# Antibody changes against molybdopterin-guanine dinucleotide biosynthesis protein B

The target was molybdopterin-guanine dinucleotide biosynthesis protein B from Acidobacteriota.

Target sequence: MRIIVGGLGRKTGKTTLVCRIIALSRDRQWTAVKISHHQPPGGAPYSLQADDAAGDTRRFREAGAHRTFWLQGDLASALPDLKALLADTPNWIVESGAALRHLEHDFALLAVDPAHIEDEKVLGLLDRGEVDG

Starting antibody Fv, numbered sequentially along its heavy (H:) and light (L:) chains: VH: QVQLQESGAEVMKPGASVKISCKATGYEFLDYDMEWVKQRPGHGLEWIGEILLLFDVSYYNEKFKGKATFTADTSSNTAYMQLSSLTSEDSAVYYCARSGEGMDYWGQGTTLTVSS VL: DIELTQSPATLSVTPGDSVSLSCRASQSIGNDLHWYQQKSHESPRLLIKYATQSESGIPSRFSGSGSGTDFTLSINSVETEDFGMYFCQQDQSRPDTFGGGTKLEIK

Here is the predicted structure of the unmutated complex.
């Protein structure tokens, strides 16, 4: 099961939605990845590391994720390493709207403010199978 | 490597409209949001709003609703801000900035002068 | 809107001094506070993100501390290239807001 969860802006409940999916499907061994635009120390274009101490990745583990990762920096630069990580796992969930353009997935969810549910662009994403709710 | 190149300085008359461009290079344009910021002497920095480029959704500071409109051309990796019904209060330097964690890359600024 | 109050408005110092710049939020913003430097005739430059995290390429003499409502940017042993304006900014809640700035100038 390969899931992407994005959000329409900040504080739309992406992390809560990821945690809920993991908790409702505890019979699966989830690998959960949060992607942030943090630049890693030392000027590297990205870092991808196992992390259970950061706020959102800690919440993923508390919800029942088997492994948690934090990708910091440029997603496009990190894609080979991210894809290699995800190819090794049967069940993964990625918190990132940007990942929609870059990763093959089974389901895509978009956390939205109810005031934007009727946006033609969001509805177009749902119609193309890029966003399932 | 990451660069945001804004259009050149503008001198406009009151009541006109102006469109400022911000061309992005060195990164995946749709992977990041774009911020717009106004700077006037004595008024500091003001957030005008942001455009979520992947979804083409914009959020405006209430102070700038009806004043500013954001658009983008994904084929040219260029974001735009249009300012309408210009007044002397619109005279400022305008920045685009990439939204990473914080505004991590900024354009060079576009100086707008509205002569009354 | 969340107001950010920076103090002092101006700091006059000699190179080698250590200084602290204050930013106070009108309500809790967690760690969603960022610090920028702006030198004369330049665009702002991100120094510190999420209150405490240095941006890549920023000298180690810059550090940030605080959370909630009270935040501090510290410059340990000011250098001549550090003179200019410093702004704090929050993105916890829309609209994003900036502090009024602190001017760091040579004594």
């Amino acid at each position: 099961m390969r899931i992407i969860v994005g959000g329409l802006g900040r504080k739309t409940g992406k992390t809560t939605l990821v945690c809920r999916i993991i908790a409702l499907s505890r019979d699966r061994q989830w690998t959960a990845v949060k992607i942030s635009h943090h630049q890693p120390p030392g000027g590297a274009p990205y870092s991808l590391q196992a992390d259970d101490a950061a706020g959102d990745t800690r919440r993923f583990r508390e919800a029942g994720a088997h492994r948690t990762f934090w990708l910091q920096g440029d997603l496009a630069s990190a894609l080979p390493d991210l894809k290699a990580l995800l190819a090794d796992t049967p069940n993964w969930i990625v918190e990132s709207g940007a990942a929609l353009r870059h990763l093959e997935h089974d389901f895509a969810l978009l956390a939205v403010d109810p005031a934007h549910i009727e946006d033609e662009k969001v509805l177009g994403l749902l119609d193309r199978g890029e966003v399932d709710g | 490597q990451v660069q945001l190149q804004e259009s050149g300085a503008e001198v406009m008359k009151p009541g006109a409209s102006v469109k400022i461009s911000c061309k992005a290079t060195g990164y995946e344009f749709l992977d990041y949001d774009m911020e717009w910021v106004k700077q006037r002497p004595g008024h500091g920095l003001e957030w005008i709003g942001e455009i979520l480029l992947l979804f083409d959704v914009s959020y405006y500071n209430e102070k700038f609703k009806g004043k500013a409109t954001f658009t983008a051309d994904t084929s040219s990796n260029t974001a735009y801000m249009q300012l309408s019904s210009l007044t002397s209060e619109d005279s400022a330097v305008y920045y685009c900035a990439r939204s990473g964690e914080g505004m991590d890359y900024w354009g060079q600024g576009t100086t707008l002068t509205v002569s009354s | 809107d969340i107001e950010l109050t920076q103090s002092p408005a101006t700091l006059s110092v000699t190179p080698g001094d250590s200084v602290s710049l204050s930013c106070r939020a009108s309500q809790s913003i967690g760690n969603d506070l960022h610090w920028y430097q702006q030198k004369s005739h330049e665009s702002p430059r991100l120094l510190i993100k999420y209150a405490t995290q240095s941006e890549s390429g920023i000298p180690s003499r810059f550090s940030g501390s605080g959370s909630g409502t009270d935040f501090t940017l510290s410059i340990n042993s000011v250098e001549t290239e550090d003179f200019g304006m410093y702004f704090c900014q929050q993105d916890q809640s829309r609209p994003d807001t900036f502090g009024g700035g602190t001017k760091l100038e040579i004594k």

All structures and outcomes here were computed, and none was measured in an experiment.

## Step 1: H:E50F/L:E55S

Each change was made on the reference, the best design so far, which at first was the starting antibody. H:E50, in CDR-H2, formed a salt bridge with target R10, while L:E55, in CDR-L2, only grazed target Q39.

In predicted binding, H:E50F/L:E55S tied with the reference, which was kept. The phenylalanine lay against R10, and the serine made no lasting contact. H:E35 picked up a salt bridge to R10, which may have compensated for the one removed.

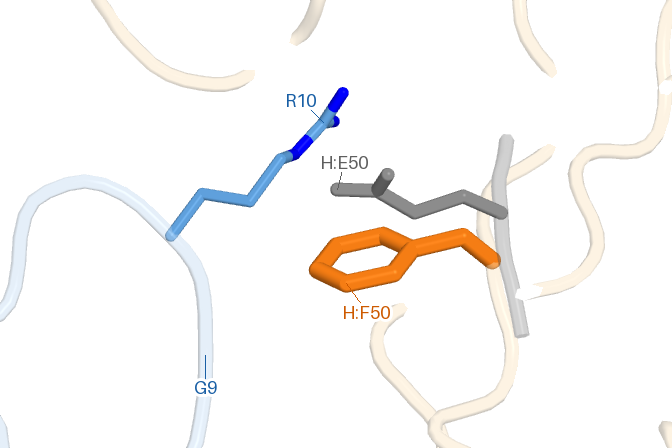
H:E50F beside target G9 and R10, with the old side chain in gray, the new one in orange and target residues in blue. Here and below, any dashes link polar atoms that lie close in one sampled model; the text counts only contacts that most of the models share.

## Step 2: H:E101L/L:R94S

H:E101, in CDR-H3, rested against target S36, H37 and H38, hydrogen bonding to S36 and H38. L:R94, in CDR-L3, held its positive charge close to that of target R10.

The pair was likely a wash and was not carried forward. Leucine kept contact with both histidines but lost the hydrogen bonds, and serine had no stable partner. Relief of charge repulsion may have offset the lost bonds, or neither change may have mattered much.

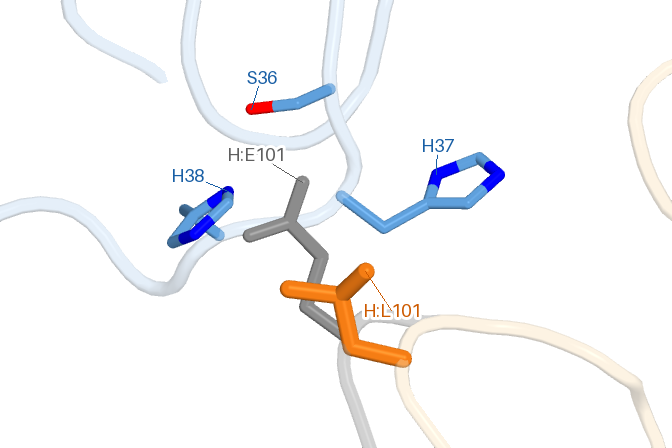
H:E101L with target S36, H37 and H38.

## Step 3: H:E28T/H:D56G

Both original residues formed salt bridges to target helices: H:E28, in CDR-H1, with R101, and H:D56, in CDR-H2, with K121, against which it also leaned.

Predicted affinity fell relative to the reference, and the pair was dropped. The variant could not be placed reliably on the target, so its contacts were unknown. Removing acids that faced basic residues was a plausible cause, though glycine may also have loosened CDR-H2.

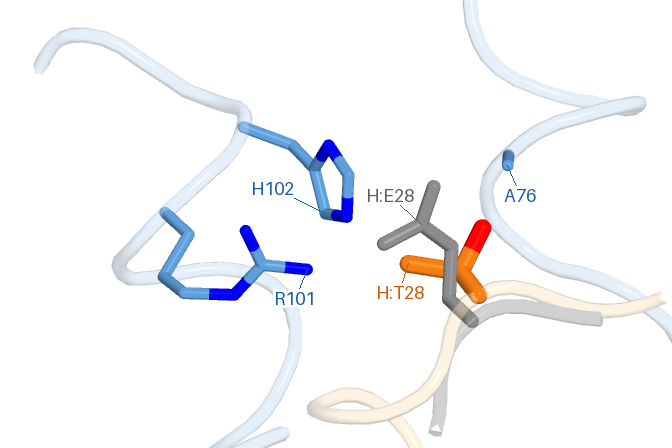
H:E28T with target A76, R101 and H102.

## Step 4: H:E28W/H:F55I

H:E28 paired with target R101. H:F55, in CDR-H2, sat in a hydrophobic patch formed by target L8, L100, L110 and L125.

By the model's reckoning, this variant was a far weaker binder than the reference, and it was discarded. No dependable binding geometry emerged. Tryptophan could not replace the salt bridge, and isoleucine probably could not span the leucines as a phenyl ring did, but their separate costs were unresolved.

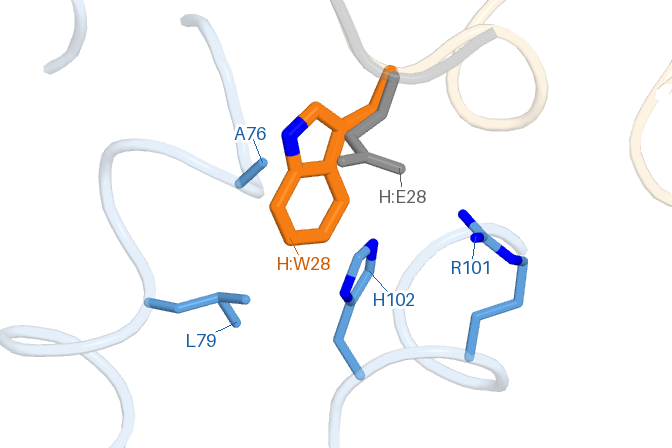
H:E28W, with the variant laid onto the earlier design's pose, near target A76, L79, R101 and H102.

## Step 5: H:L54S

H:L54, in CDR-H2, lay against target R101.

Compared with H:L54S, the reference had the advantage in predicted binding and stayed in place. The variant's position on the target was uncertain. Arginine has a nonpolar stretch beneath its charged tip, and leucine probably covered it in a way that a small, polar serine could not.

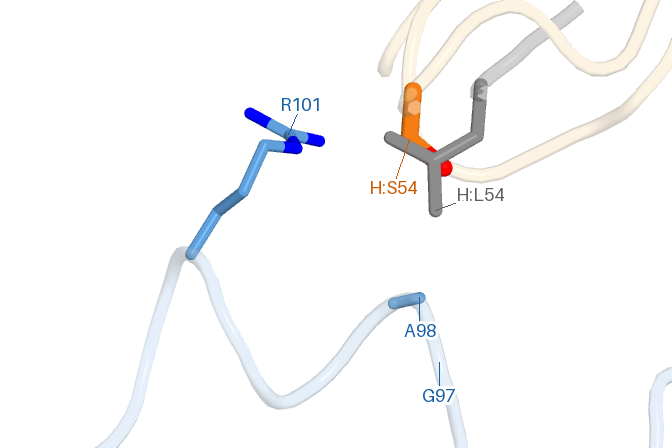
H:L54S with target G97, A98 and R101.

## Step 6: H:L52V

H:L52, also in CDR-H2, made a hydrophobic contact with L8 in a target loop.

The change was likely neutral, so leucine was retained. The shorter valine only brushed target L8 and G9. Elsewhere, H:D31 lost its close fit against target H102, as did H:D56 against K121. Apparently this position tolerated a somewhat smaller nonpolar side chain.

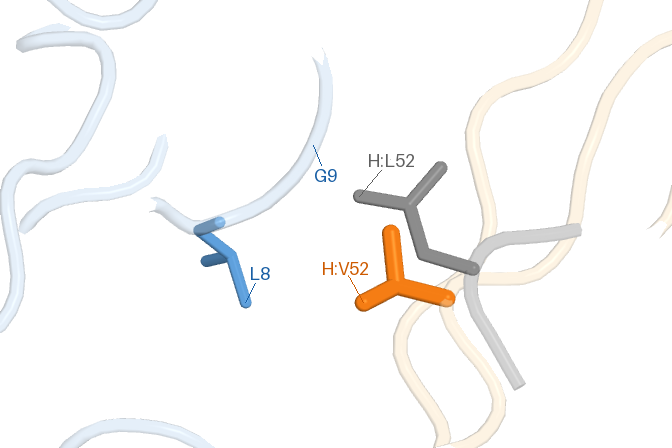
H:L52V with target L8 and G9.

## Step 7: H:E28Y/H:L54H

Both original residues engaged target R101, H:E28 through charge and H:L54 through close packing.

Predicted affinity dropped far below that of the reference, which was kept. The model found no convincing arrangement for the complex. Aromatic rings can stack with arginine, but here they seemed poor substitutes for an acid and an aliphatic side chain. Neither change could be blamed individually.

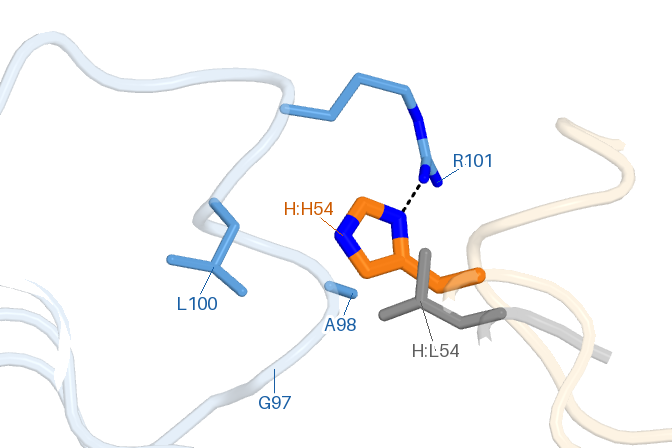
H:L54H with target G97, A98, L100 and R101.

## Step 8: H:Y32I/H:V57Q

H:Y32, in CDR-H1, rested against target H37 and hydrogen bonded to target D74. H:V57, in CDR-H2, touched target L8.

The model rated this variant a weaker binder than the reference, and it was set aside. Its placement was too uncertain to assign contacts. Isoleucine lacked tyrosine's ring and hydroxyl, while glutamine brought a polar group to a hydrophobic contact, so either could have been responsible.

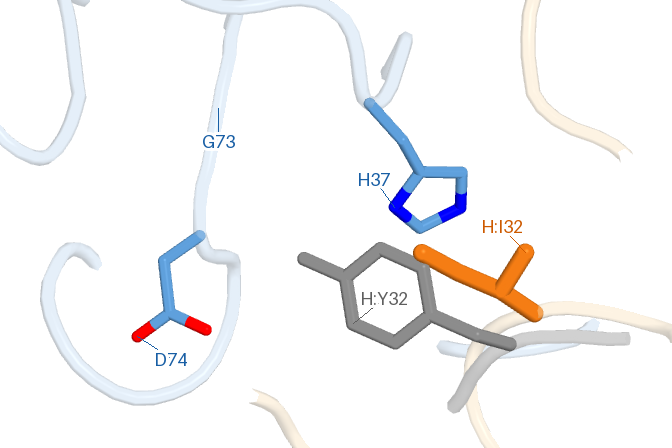
H:Y32I with target H37, G73 and D74.

## Step 9: L:D91H/L:R94Y

These CDR-L3 residues both faced target R10. L:D91 made a salt bridge and a backbone hydrogen bond to it, whereas L:R94 placed a like charge nearby.

In predicted binding, the advantage went to L:D91H/L:R94Y, which became the reference. L:H91 lay against R10 and hydrogen bonded to it. L:Y94 covered target G9 and R10 and hydrogen bonded to the R10 backbone.

Removing the positive charge had brought no net gain in step 2, although another change accompanied it there. The new ring contacts may therefore have mattered, and with H:E50 and L:D96 also available to pair with R10, one acid was perhaps dispensable. The credit belonged to the pair.

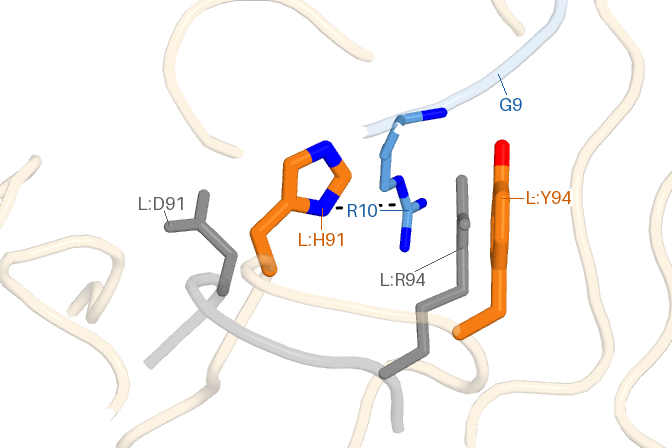
L:R94Y and L:D91H with target G9 and R10.

## Step 10: H:G100R

H:G100, in CDR-H3, had no side chain and made only glancing contact with target H37.

H:G100R was likely a major setback and was rejected. Yet the arginine lay against H37 and hydrogen bonded both to it and to the backbone of target G73, while framework residue L:K49 gained a bond to the H37 backbone. These contacts did not explain the loss. A long, charged side chain may have been costly to fit into this space.

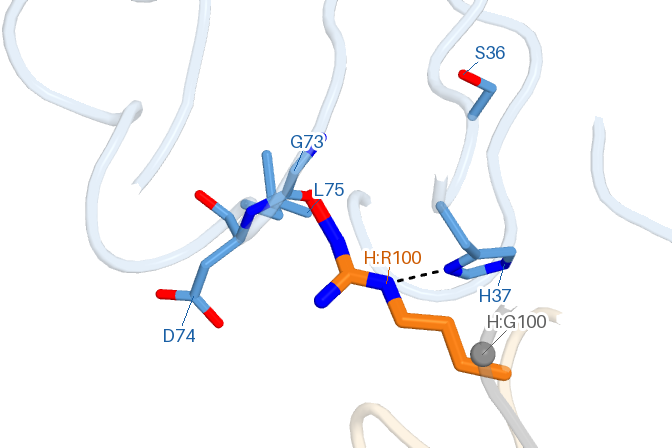
H:G100R with target S36, H37, G73, D74 and L75.

## Step 11: L:Q53E

L:Q53, in CDR-L2, sat against target H38 and hydrogen bonded to it.

Predicted affinity rose, and the L:Q53E variant became the reference. The glutamate scarcely reached H38 in this structure, so direct contacts did not account for the gain. A negative charge near the target's histidines may have been favorable even without a close fit.

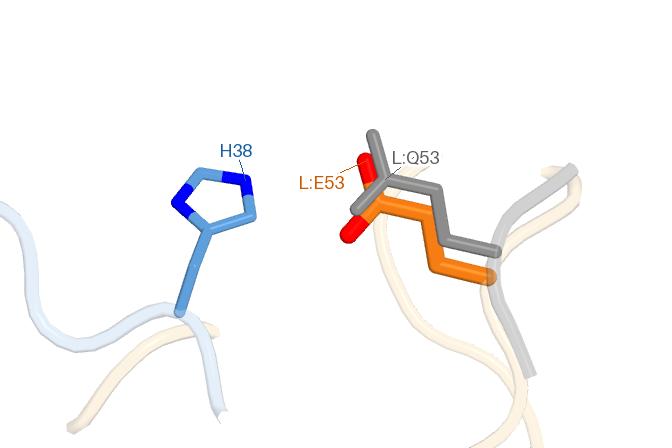
L:Q53E with target H38.

## Step 12: H:Y32T/H:G100L

H:Y32 touched target H37 and hydrogen bonded to target D74, while H:G100 only skimmed H37.

According to the model, this variant bound far more weakly than the reference, and both changes were dropped. Leucine reached H37, but threonine held no consistent contact. The salt bridge from H:D56 to target K121 also disappeared, along with the packing of H:D31 against target H102. Loss of the tyrosine, crowding at H:100, or both may have disturbed the wider interface.

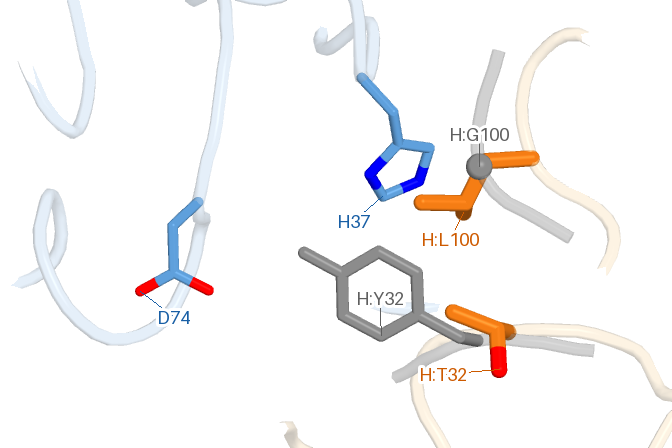
H:Y32T and H:G100L with target H37 and D74.

## Step 13: H:G100H

This change again replaced the glycine at the edge of target H37.

Against H:G100H, the reference came out ahead in predicted binding and was retained. The new histidine touched H37 and hydrogen bonded to it. Its neighbor H:E101 gained a hydrogen bond to target H38, but lost its packing against both target histidines and its bond to the H37 backbone. A large side chain at H:100 seemed to gain contacts at the expense of the surrounding fit.

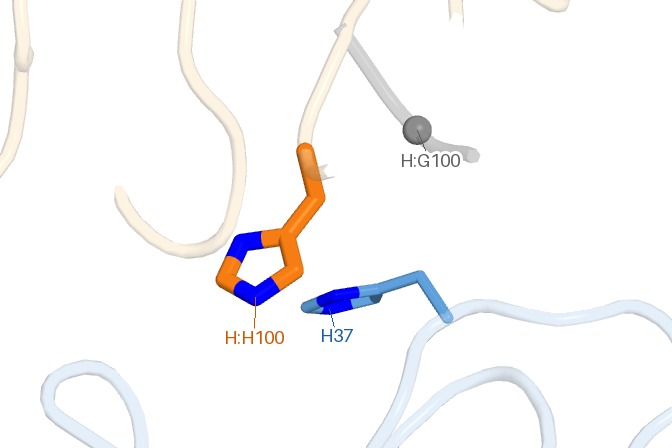
H:G100H with target H37.

## Step 14: H:D31P

H:D31, in CDR-H1, engaged a target helix through a salt bridge to R101, a hydrogen bond to H102 and packing against A98 and H102.

H:D31P was likely a severe setback, and the aspartate stayed. The complex could not be modelled with confidence. Proline removed the carboxylate and restricted the backbone, so it may have both broken the polar contacts and reshaped the loop.

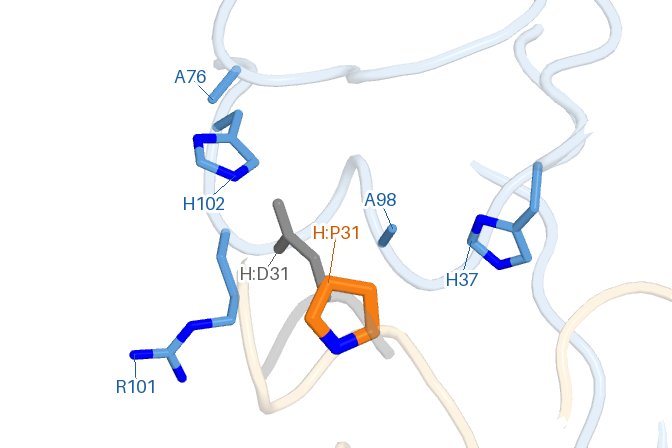
H:D31P with target H37, A76, A98, R101 and H102.

## Step 15: H:F55L

In the current reference, H:F55 nestled against target L8, L100 and L110.

Predicted affinity fell with H:F55L, so the reference was unchanged. Leucine touched target L110 and L125 but missed L8 and L100, and a new contact between L:Q92 and target K11 did not make up the difference. As step 4 had hinted, being hydrophobic was probably insufficient here: the patch seemed to need the ring's breadth.

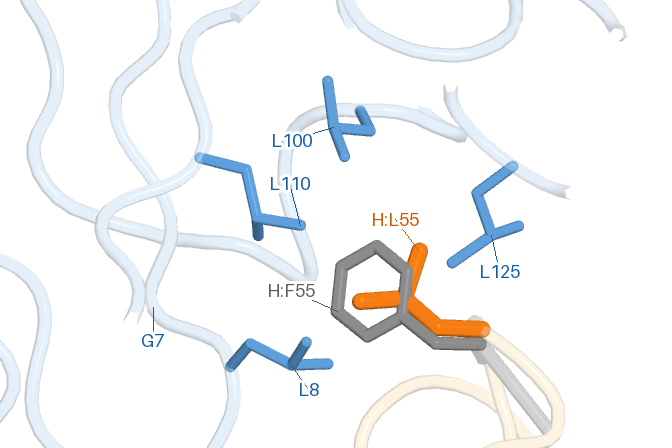
H:F55L with target G7, L8, L100, L110 and L125.

## Step 16: H:G100A/L:E55M

H:G100 was only just in touch with target H37, and L:E55 had no persistent partner on the target.

By the model's reckoning, this variant was a stronger binder, and it became the reference. Alanine settled against H37 and methionine against target Q39. L:K49 gained contact with Q39 and a hydrogen bond to the H37 backbone, while H:E101 traded packing against target H38 for S36.

A methyl group may have filled a space too tight for larger side chains, and methionine may have supplied useful surface where glutamate had offered little. Neither change was tested alone.

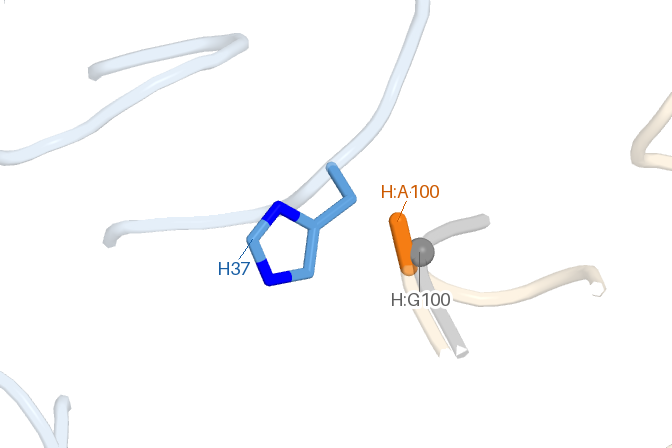
H:G100A with target H37.

## Step 17: H:A100N/L:H91E

H:A100 rested against target H37, and L:H91 against target R10.

Predicted binding favored the reference over H:A100N/L:H91E, and the pair was not adopted. Asparagine hydrogen bonded to H37, and glutamate added a salt bridge to R10 while staying close against it. However, H:Y32 lost contact with H37, and H:E101 lost both its contact with target S36 and its bond to the H37 backbone. This resembled the disruption in step 13, suggesting crowding at H:100, though a cost from the glutamate could not be excluded.

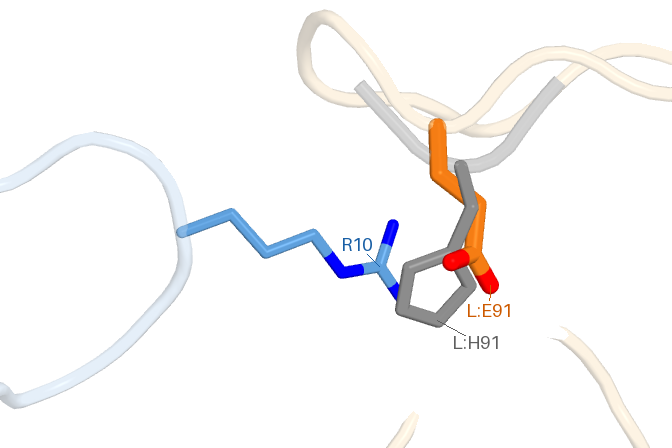
L:H91E with target R10.

## The resulting design

The best design was the one from step 16, carrying H:G100A/L:Q53E/L:E55M/L:D91H/L:R94Y. It was predicted to bind far better than the starting antibody, with a confidently modelled interface. In this complex, L:E53 did lie against target H38, hydrogen bonding to it and to the backbone of Q39.

Final sequence: VH: QVQLQESGAEVMKPGASVKISCKATGYEFLDYDMEWVKQRPGHGLEWIGEILLLFDVSYYNEKFKGKATFTADTSSNTAYMQLSSLTSEDSAVYYCARSAEGMDYWGQGTTLTVSS VL: DIELTQSPATLSVTPGDSVSLSCRASQSIGNDLHWYQQKSHESPRLLIKYATESMSGIPSRFSGSGSGTDFTLSINSVETEDFGMYFCQQHQSYPDTFGGGTKLEIK

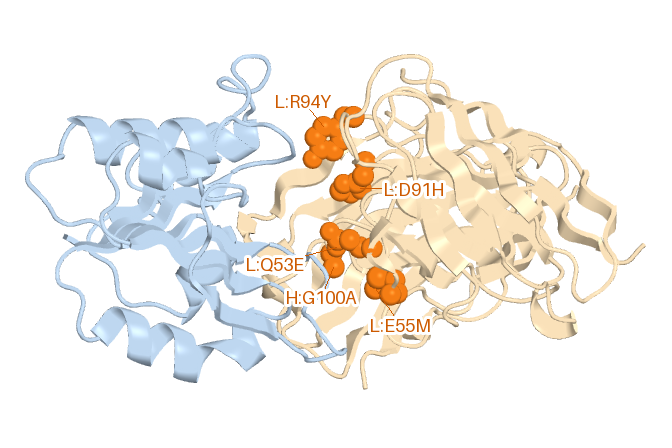
The whole final complex, with the target in pale blue, the binder in pale orange and side chains that differ from the start as orange spheres.

## What this target wants from a binder

The predictions favored keeping the heavy chain's hold on the target helix bearing R101 and H102, with acids at H:28 and H:31 and leucine at H:54. They also favored phenylalanine at H:55 for the leucine patch. Tyrosine at H:32, valine at H:57 and aspartate at H:56 appeared worth preserving, although these, like H:E28, were only changed in pairs.

Around target R10, the preferred arrangement combined rings at L:91 and L:94 with acids at H:35, H:50 and L:96. Along the target loop from H37 to Q39, it was glutamate at L:53, together with alanine at H:100 and methionine at L:55. H:50, H:52 and H:101 appeared more tolerant of substitution.

The predictions argued against anything larger than alanine at H:100, proline at H:31, polar residues at H:54 and aliphatic replacements for H:F55. They also cautioned against adding a hydrogen bond or salt bridge when its price was the fit of neighboring residues.